# Shaping a nanobody against a bacterial DUF3221 protein

The target is a bacterial DUF3221 domain-containing protein.

Target sequence: MIPVFALCLLAACSARKEATRPLTPGVEVVQCTLASNREFVGVLFRTTGPERYDPERMEAYLIDEATGEKYPVVRLQRIGRIAEFTTPGEKGVHHVMFRNREGKLKVGSYVTVVIGPGRQERVLIGE

Starting nanobody: QVQLVESGGGSVQAGGSLRLSCAASGYTSSIIYMAWFRQAPGKGDERVAVIATLFGLTNYADSVKGRFTISQDNAKNTVYLQMNSLKPEDTALYYCASLSVSGRNLDVENWGQGTQVTVSS

Modelled complex:
Amino acid sequence: MIPVFALCLLAACSARKEATRPLTPGVEVVQCTLASNREFVGVLFRTTGPERYDPERMEAYLIDEATGEKYPVVRLQRIGRIAEFTTPGEKGVHHVMFRNREGKLKVGSYVTVVIGPGRQERVLIGE
Amino acid sequence: QVQLVESGGGSVQAGGSLRLSCAASGYTSSIIYMAWFRQAPGKGDERVAVIATLFGLTNYADSVKGRFTISQDNAKNTVYLQMNSLKPEDTALYYCASLSVSGRNLDVENWGQGTQVTVSS
């Protein structure tokens, strides 16, 4: 027989909670690099909240931090044979491509990455 | 232009393994997606595996998931298809392809000539 007592002192009831992830929806950029002779910028990222990345529904873009210019995401439509790309053995890691019009973004450029509600500033475009 | 040359096809008994190779040459820095397709007798093309070459992310058709693995060696400009637990249904002409982004789609930009895989019971 388990005694039923759930008395919580007033001070104990205000106990601190360990922060999980739902208060800071975000994106963690793992890698940001140029592709296809500067035609695209590729971003490898993790989401930091419970929301699932949905490339058809979420708005995404880069902001060139030097100029304020926005670079739109390339959305790849499902063509019936391939649903999505994954890293073998690693879940929760995604990639997106952004069209780099006129090749203006270069190695060494800083961008802000915006993916849905997630945002990461000062992302360096690497090799 | 990109040129693609496949190798590694052949005959094998069911349950066996084969490794296909696709060597790319030419303007390979423009390649951001590579794929393996297959065409079985009397059927249309099936895209069996895709790799996003920049980050190595992959996608597989359900029919081969868990049995086939696409991989790359960027130093050699080569993409591989490791085919394990082969079944007679895997008998097909296998093609390597480079894909380009056209609007919202992946379109084949270059095809290889194909390599035959035959799986006998």
């Amino acid at each position: 027989m388990i005694p039923v007592f759930a008395l919580c002192l007033l001070a104990a009831c205000s106990a601190r909670k360990e922060a999980t992830r739902p208060l800071t929806p975000g994106v963690e950029v793992v890698q940001c690099t140029l592709a296809s002779n500067r035609e695209f910028v590729g971003v490898l990222f993790r989401t930091t909240g419970p929301e699932r990345y949905d490339p058809e529904r979420m708005e995404a873009y880069l902001i060139d931090e030097a100029t304020g210019e926005k670079y739109p995401v390339v959305r790849l439509q499902r063509i019936g044979r391939i649903a999505e790309f994954t890293t073998p053995g690693e879940k929760g890691v995604h990639h997106v491509m952004f069209r780099n019009r006129e090749g203006k973004l270069k190695v060494g450029s800083y961008v802000t990455v915006v993916i849905g509600p997630g945002r990461q500033e000062r992302v360096l475009i690497g090799e | 232009q990109v040129q693609l040359v496949e190798s590694g096809g052949g005959s094998v008994q069911a349950g066996g393994s084969l490794r296909l190779s696709c060597a790319a040459s030419g303007y390979t820095s423009s390649i951001i997606y590579m794929a393996w397709f297959r065409q079985a007798p009397g059927k249309g093309d099936e895209r069996v595996a895709v790799i996003a070459t920049l980050f190595g992310l992959t996608n597989y058709a359900d029919s081969v998931k868990g049995r086939f693995t696409i991989s790359q060696d960027n130093a050699k400009n080569t993409v591989y298809l490791q085919m394990n637990s082969l079944k007679p249904e895997d008998t097909a002409l296998y093609y390597c392809a480079s894909l380009s982004v056209s609007g919202r789609n992946l379109d084949v930009e270059n095809w290889g000539q194909g390599t035959q895989v035959t799986v006998s019971s």

All structures and binding effects described here are computed predictions rather than measurements.

## The aromatic contacts and their neighbours

Problem: Round 1 puts aspartate in place of Ser29 in CDR1, leucine in place of Phe55 in CDR2 and phenylalanine in place of Leu106 in CDR3 (numbering the nanobody sequentially). What should we expect?

Solution: Predicted affinity falls, so the starting design remains the current lead. Phe55 spreads across the target's Gln31, Thr33, Gly42, Val43, Leu44 and His95, a surface that leucine may cover less well. Leu106 rests on target Leu76, while Ser29 is peripheral. The mutant cannot be placed reliably, and no single mutation can be blamed.

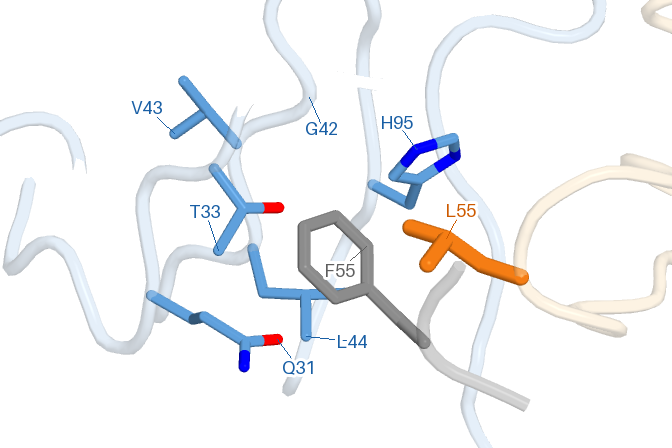
Leucine (orange) in place of Phe55 (gray), with target residues in blue, including Gln31, Thr33, Leu44 and His95. The close-ups each come from a single predicted structure, whose polar contacts are dashed; the discussion ignores those that don't recur across predictions.

Problem: What does asparagine in place of Tyr33, in CDR1, do on its own?

Solution: It is predicted to be deleterious and is dropped. Tyrosine lies against target Leu76 and Phe85 and hydrogen-bonds to His95. No dependable pose emerges for the mutant, but a short amide probably cannot replace the ring's nonpolar surface.

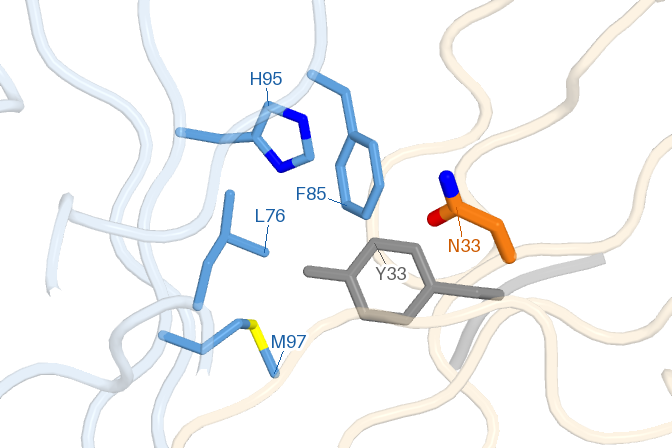
Asparagine in place of Tyr33, with target Leu76, Phe85, His95 and Met97.

Problem: What about phenylalanine in place of Tyr33, together with serine in place of Gly56 and glutamine in place of Asn59 in CDR2, and alanine in place of Gly103 in CDR3?

Solution: Predicted affinity falls, and the current lead stands. Phenylalanine lacks the hydroxyl that bonds to target His95, and glutamine lengthens an amide that bonds to the backbone of target Glu84. Both glycines contribute little contact but may help the loops bend. With the new pose uncertain, any of these could matter.

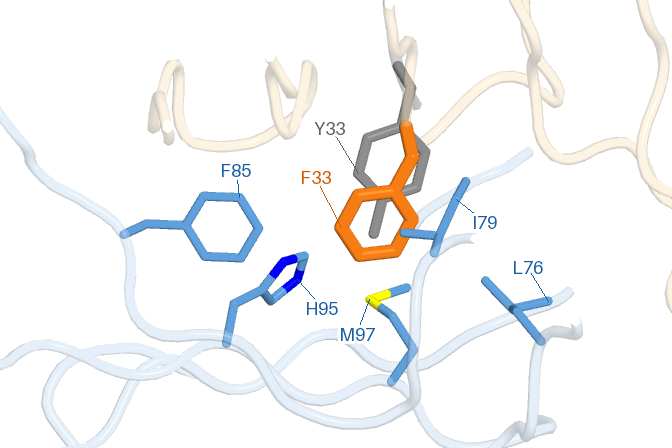
Phenylalanine in place of Tyr33, with target Leu76, Phe85 and His95.

Problem: How does CDR2 respond to glutamate in place of Leu54?

Solution: The mutation lowers predicted affinity, so leucine stays. Leu54 sits on the target's strand residues Thr33 and Ala35. Neither offers a countercharge, so burying a carboxylate there is plausibly costly, though there is no trustworthy mutant pose to confirm it.

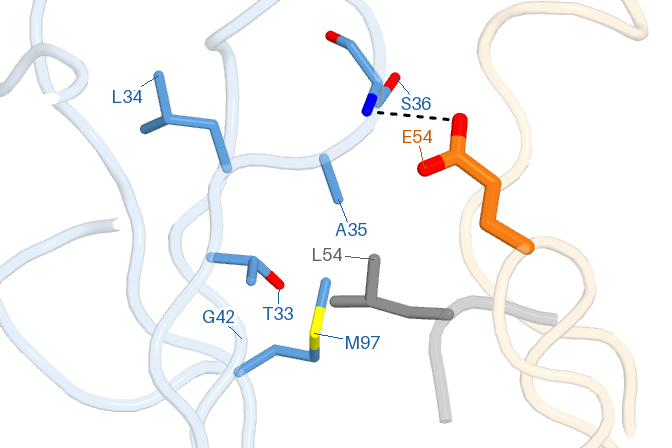
Glutamate in place of Leu54, with target Thr33, Ala35 and Met97.

## CDR3 and CDR1 around the target's Phe40

Problem: This round gives CDR3 leucine in place of Val101, glycine in place of Arg104 and valine in place of Asn105. What follows?

Solution: Together they are predicted to be neutral, and are not kept. The nanobody shifts its pose. Leu101 retains valine's contact with target Phe40 but loses Leu76, and the backbone hydrogen bond at position 104 moves from target Gln77 to Arg99. Position 105 only grazes the target either way. Gains and losses appear to cancel.

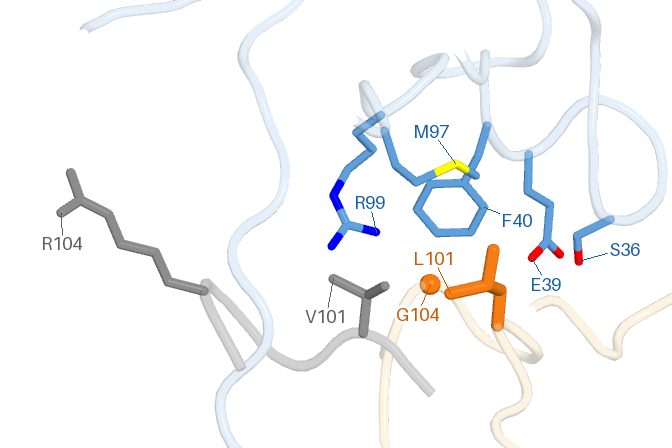
Leucine in place of Val101 and glycine in place of Arg104, with the old binder overlaid on the new pose near target Phe40 and Arg99.

Problem: What happens with aspartate in place of Ser30 in CDR1?

Solution: Predicted affinity falls, and serine is retained. Ser30 bonds to target Ser36 through its backbone, which aspartate could also do. The mutant has no reliable pose, and the contacts leave this result unexplained.

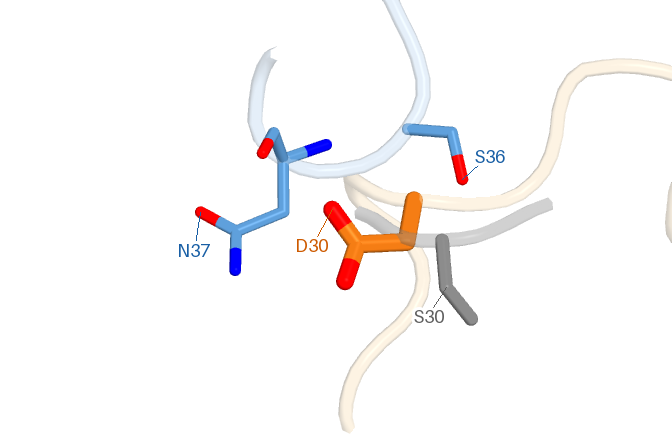
Aspartate in place of Ser30, with target Ser36 and Asn37.

Problem: And isoleucine in place of Val101, alone in CDR3?

Solution: Predicted affinity rises, making this the current lead. Valine touches target Phe40 and Leu76; isoleucine keeps both and adds Val74 and Met97. One extra carbon seems to fill this hydrophobic patch better. Shape may count too: isoleucine preserves valine's branching near the backbone, unlike the leucine tried earlier alongside other mutations.

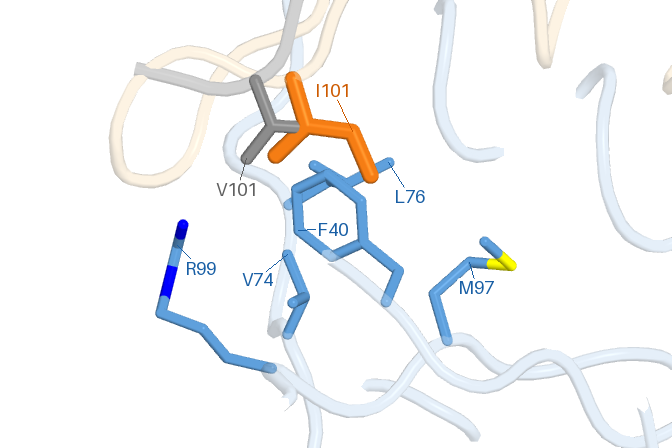
Isoleucine in place of Val101, with target Phe40, Val74, Leu76 and Met97.

Problem: Take tryptophan in place of Ser30 and leucine in place of Ile32 in CDR1, with asparagine in place of Arg104 in CDR3. Which way does the round go?

Solution: The set is predicted to be beneficial, and all three join the current lead. Trp30 keeps the backbone bond to target Ser36 and lays its ring against Asn37 and Glu39. Leu32 still meets target Ser36 and Phe40, trading Met97 for Ala35. Asn104 preserves the backbone pairing with target Gln77 and also touches Arg75. The broad indole is a plausible contributor, but its share is not isolated.

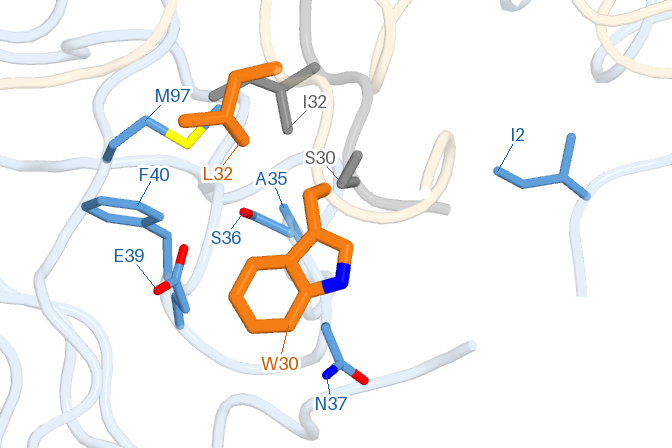
Leucine in place of Ile32 and tryptophan in place of Ser30, with target Ala35, Ser36, Asn37, Glu39 and Phe40.

Problem: Across the three loops, what comes of isoleucine in place of Leu32, valine in place of Tyr33, serine in place of Leu54 and phenylalanine in place of Asn105?

Solution: Predicted affinity falls sharply, and the set is discarded. Without a credible new pose, we can reason only from the old one. Tyr33 and Leu54 both shrink, probably uncovering target Leu76, Phe85, Thr33 and Ala35, and each has already proved sensitive alone. Position 32 merely reverts, while the effect of a ring beside target Arg78, which Asn105 touches, is unknown.

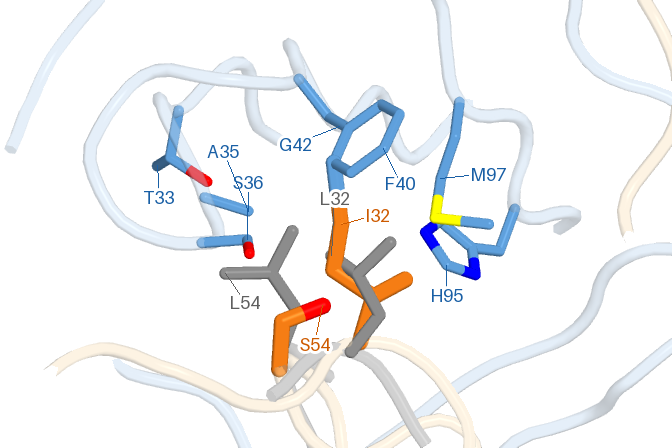
Isoleucine in place of Leu32 and serine in place of Leu54, with target Thr33, Ala35, Ser36 and Phe40.

## CDR2 and the polar rim

Problem: Suppose CDR2 takes leucine in place of Ala52 and proline in place of Leu57, while CDR3 takes asparagine in place of Ser100 and glutamate in place of Asn105. What then?

Solution: Predicted affinity rises, and all four are carried forward. Leu52 reaches target Met97, whereas alanine touched Phe85. Pro57 holds on to target Phe85, Thr87 and His95 but releases Leu44 and Thr86. Asn100 hydrogen-bonds to target Ser36, where serine had no lasting contact, and Glu105 forms a salt bridge with target Arg78.

Meanwhile, the binder's Tyr33 gains target Met97 but loses Leu76 and its bond to His95. The new contacts apparently outweigh those losses, though the credit belongs to the group.

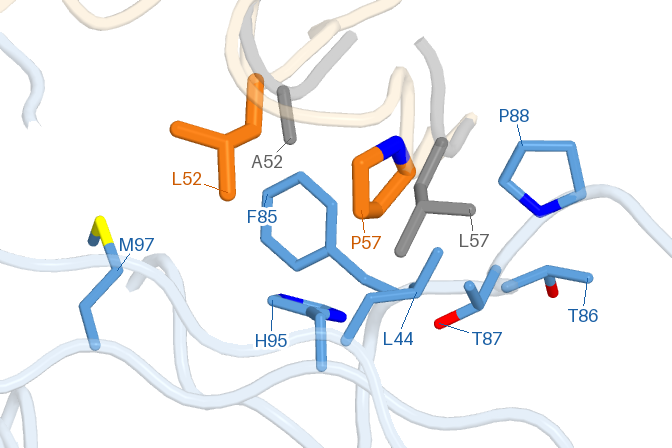
Proline in place of Leu57 and leucine in place of Ala52, with target Phe85, Thr87, His95 and Met97.

Problem: Within CDR2, how do threonine in place of Val50, threonine in place of Leu52, phenylalanine in place of Pro57 and methionine in place of Asn59 fare?

Solution: They are predicted to be strongly deleterious, leaving the current lead unchanged. Thr50 stays on target Phe85, but Thr52 meets His95 instead of Met97. Phe57 leaves target Phe85 and Thr87 for Leu44, Val93 and His94, and Met59 cannot make asparagine's hydrogen bond to target Glu84. The binder's Tyr33 and Leu54 also lose Met97, suggesting that the cluster around this target methionine comes apart.

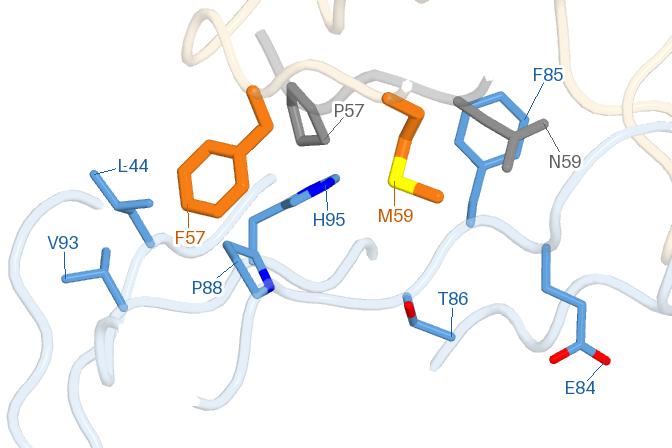
Phenylalanine in place of Pro57 and methionine in place of Asn59, with target Leu44, Glu84, Phe85 and His95.

Problem: What would you predict for tyrosine in place of Leu54 and glutamine in place of Gly56 in CDR2, plus serine in place of Glu105 in CDR3?

Solution: A large fall in predicted affinity rules the set out. Leu54 covers target Thr33, Ala35, Gly42 and Met97, while the bulkier tyrosine keeps only Ala35. Gln56, like glycine, just brushes the target, and Ser105 gives up the salt bridge to target Arg78. Poorer fit and the missing charge may both contribute.

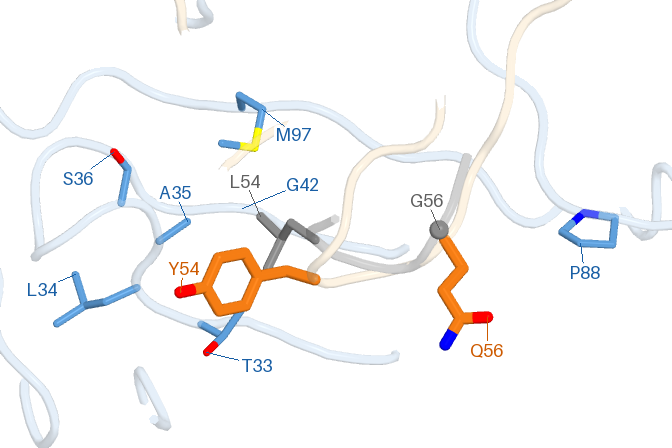
Tyrosine in place of Leu54 and glutamine in place of Gly56, with target Thr33, Ala35, Pro88 and Met97.

Problem: With one mutation per loop, what is the effect of leucine in place of Trp30, phenylalanine in place of Asn59 and leucine in place of Asn104?

Solution: Predicted affinity falls steeply, and none is kept. Leu30 retains its backbone bond but no longer reaches target Glu39. Phe59 touches target Ile79 and Phe85 at the expense of the hydrogen bond to Glu84. Leu104 engages target Gln77 just as asparagine does, so positions 30 and 59 are the likelier causes.

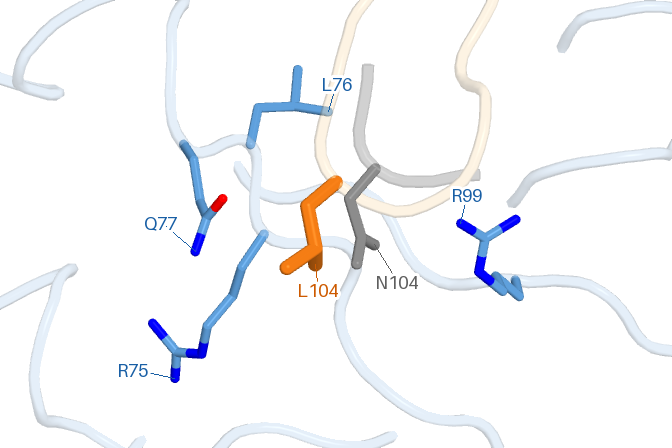
Leucine in place of Asn104, with target Arg75, Leu76, Gln77 and Arg99.

Problem: Where does arginine in place of Thr53, in CDR2, take us?

Solution: Predicted affinity holds about level, and threonine stays. Neither side chain keeps up a contact with the target, which probably explains why the added size and charge are tolerated.

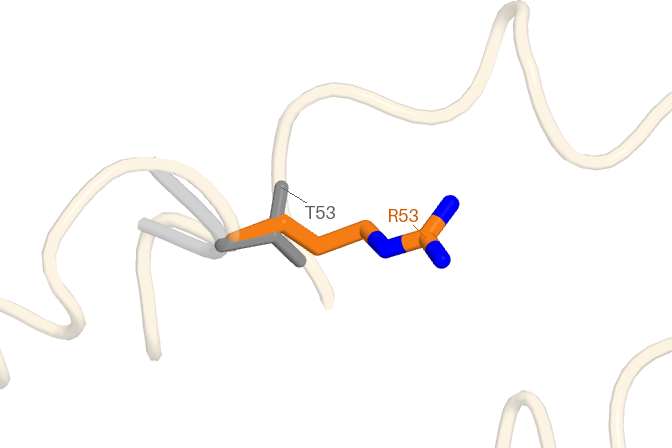
Arginine in place of Thr53, with no target residue near enough to show.

Problem: In the same loop, what does valine in place of Leu52 do?

Solution: It is predicted to be strongly deleterious, so leucine remains. Valine touches target Phe85 and His95 but misses Met97, which the binder's Leu32 and Tyr33 also lose. The backbone bond between binder Ser29 and target Asn37 goes too, and Tyr33's restored bond to target His95 does not compensate. This round isolates position 52. Since alanine and threonine also miss Met97, leucine's reach is probably what matters.

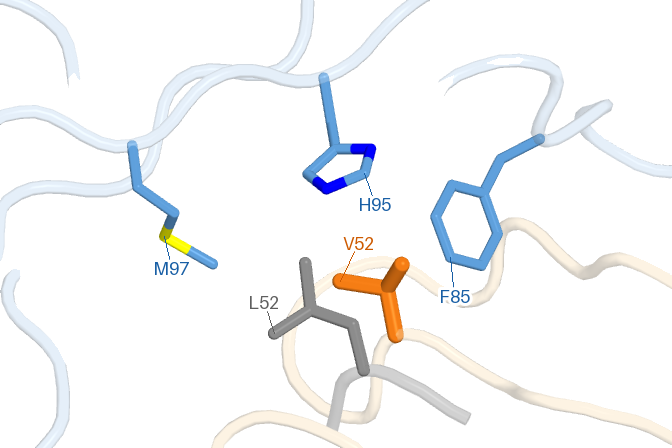
Valine in place of Leu52, with target Phe85, His95 and Met97.

## The middle of CDR3

Problem: What results from glutamine in place of Gly103?

Solution: The mutation is predicted to be neutral and is not adopted. Glycine's backbone hydrogen-bonds to target Arg99, whereas glutamine makes no persistent contact. That bond seems to contribute little.

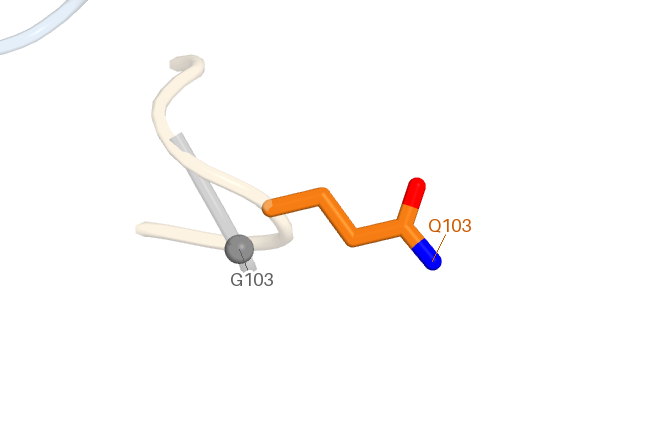
Glutamine in place of Gly103, with no target residue close enough to draw.

## What this target wants from a binder

The best design comes from round 10 and carries Trp30, Leu32, Leu52, Pro57, Asn100, Ile101, Asn104 and Glu105. Its predicted binding is far better than the starting design's, although the modelled interface is only moderately certain.

Final nanobody: QVQLVESGGGSVQAGGSLRLSCAASGYTSWILYMAWFRQAPGKGDERVAVILTLFGPTNYADSVKGRFTISQDNAKNTVYLQMNSLKPEDTALYYCASLNISGNELDVENWGQGTQVTVSS

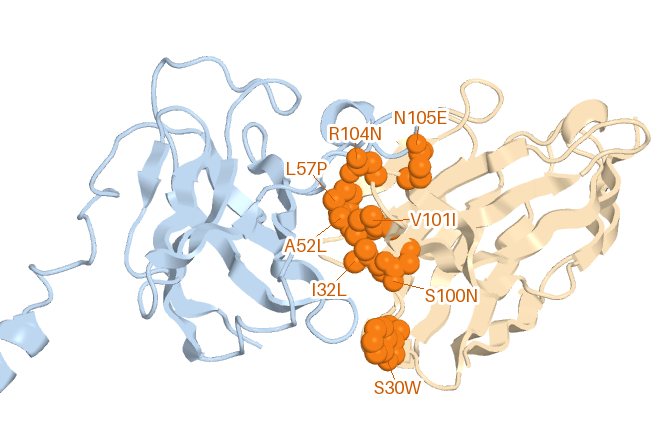
The final complex, with the target pale blue, the binder pale orange and side chains that differ from the start as orange spheres.

The predictions favor a closely fitted hydrophobic centre. Single mutations give the clearest support: leucine at binder position 52 to reach target Met97, isoleucine at 101 against target Phe40 and Leu76, tyrosine at 33 on target Phe85, and leucine at 54 over target Thr33 and Ala35. Phe55 across the target's strands and Pro57 beside its Phe85 are supported only by combined mutations.

At the rim, also on grouped evidence, they favor a broad Trp30 against target Asn37 and Glu39, hydrogen bonds from Asn59 to target Glu84 and from Asn100 to target Ser36, and an acidic residue at 105 facing target Arg78. Position 104 pairs with target Gln77 through its backbone and keeps that bond with several side chains.

The predictions argue against shortening Leu52, exchanging Tyr33 for a small polar residue, placing an acid at 30 or 54 and, less certainly, replacing Asn59. The mutations tried alone at 53 and 103 offer no predicted gain.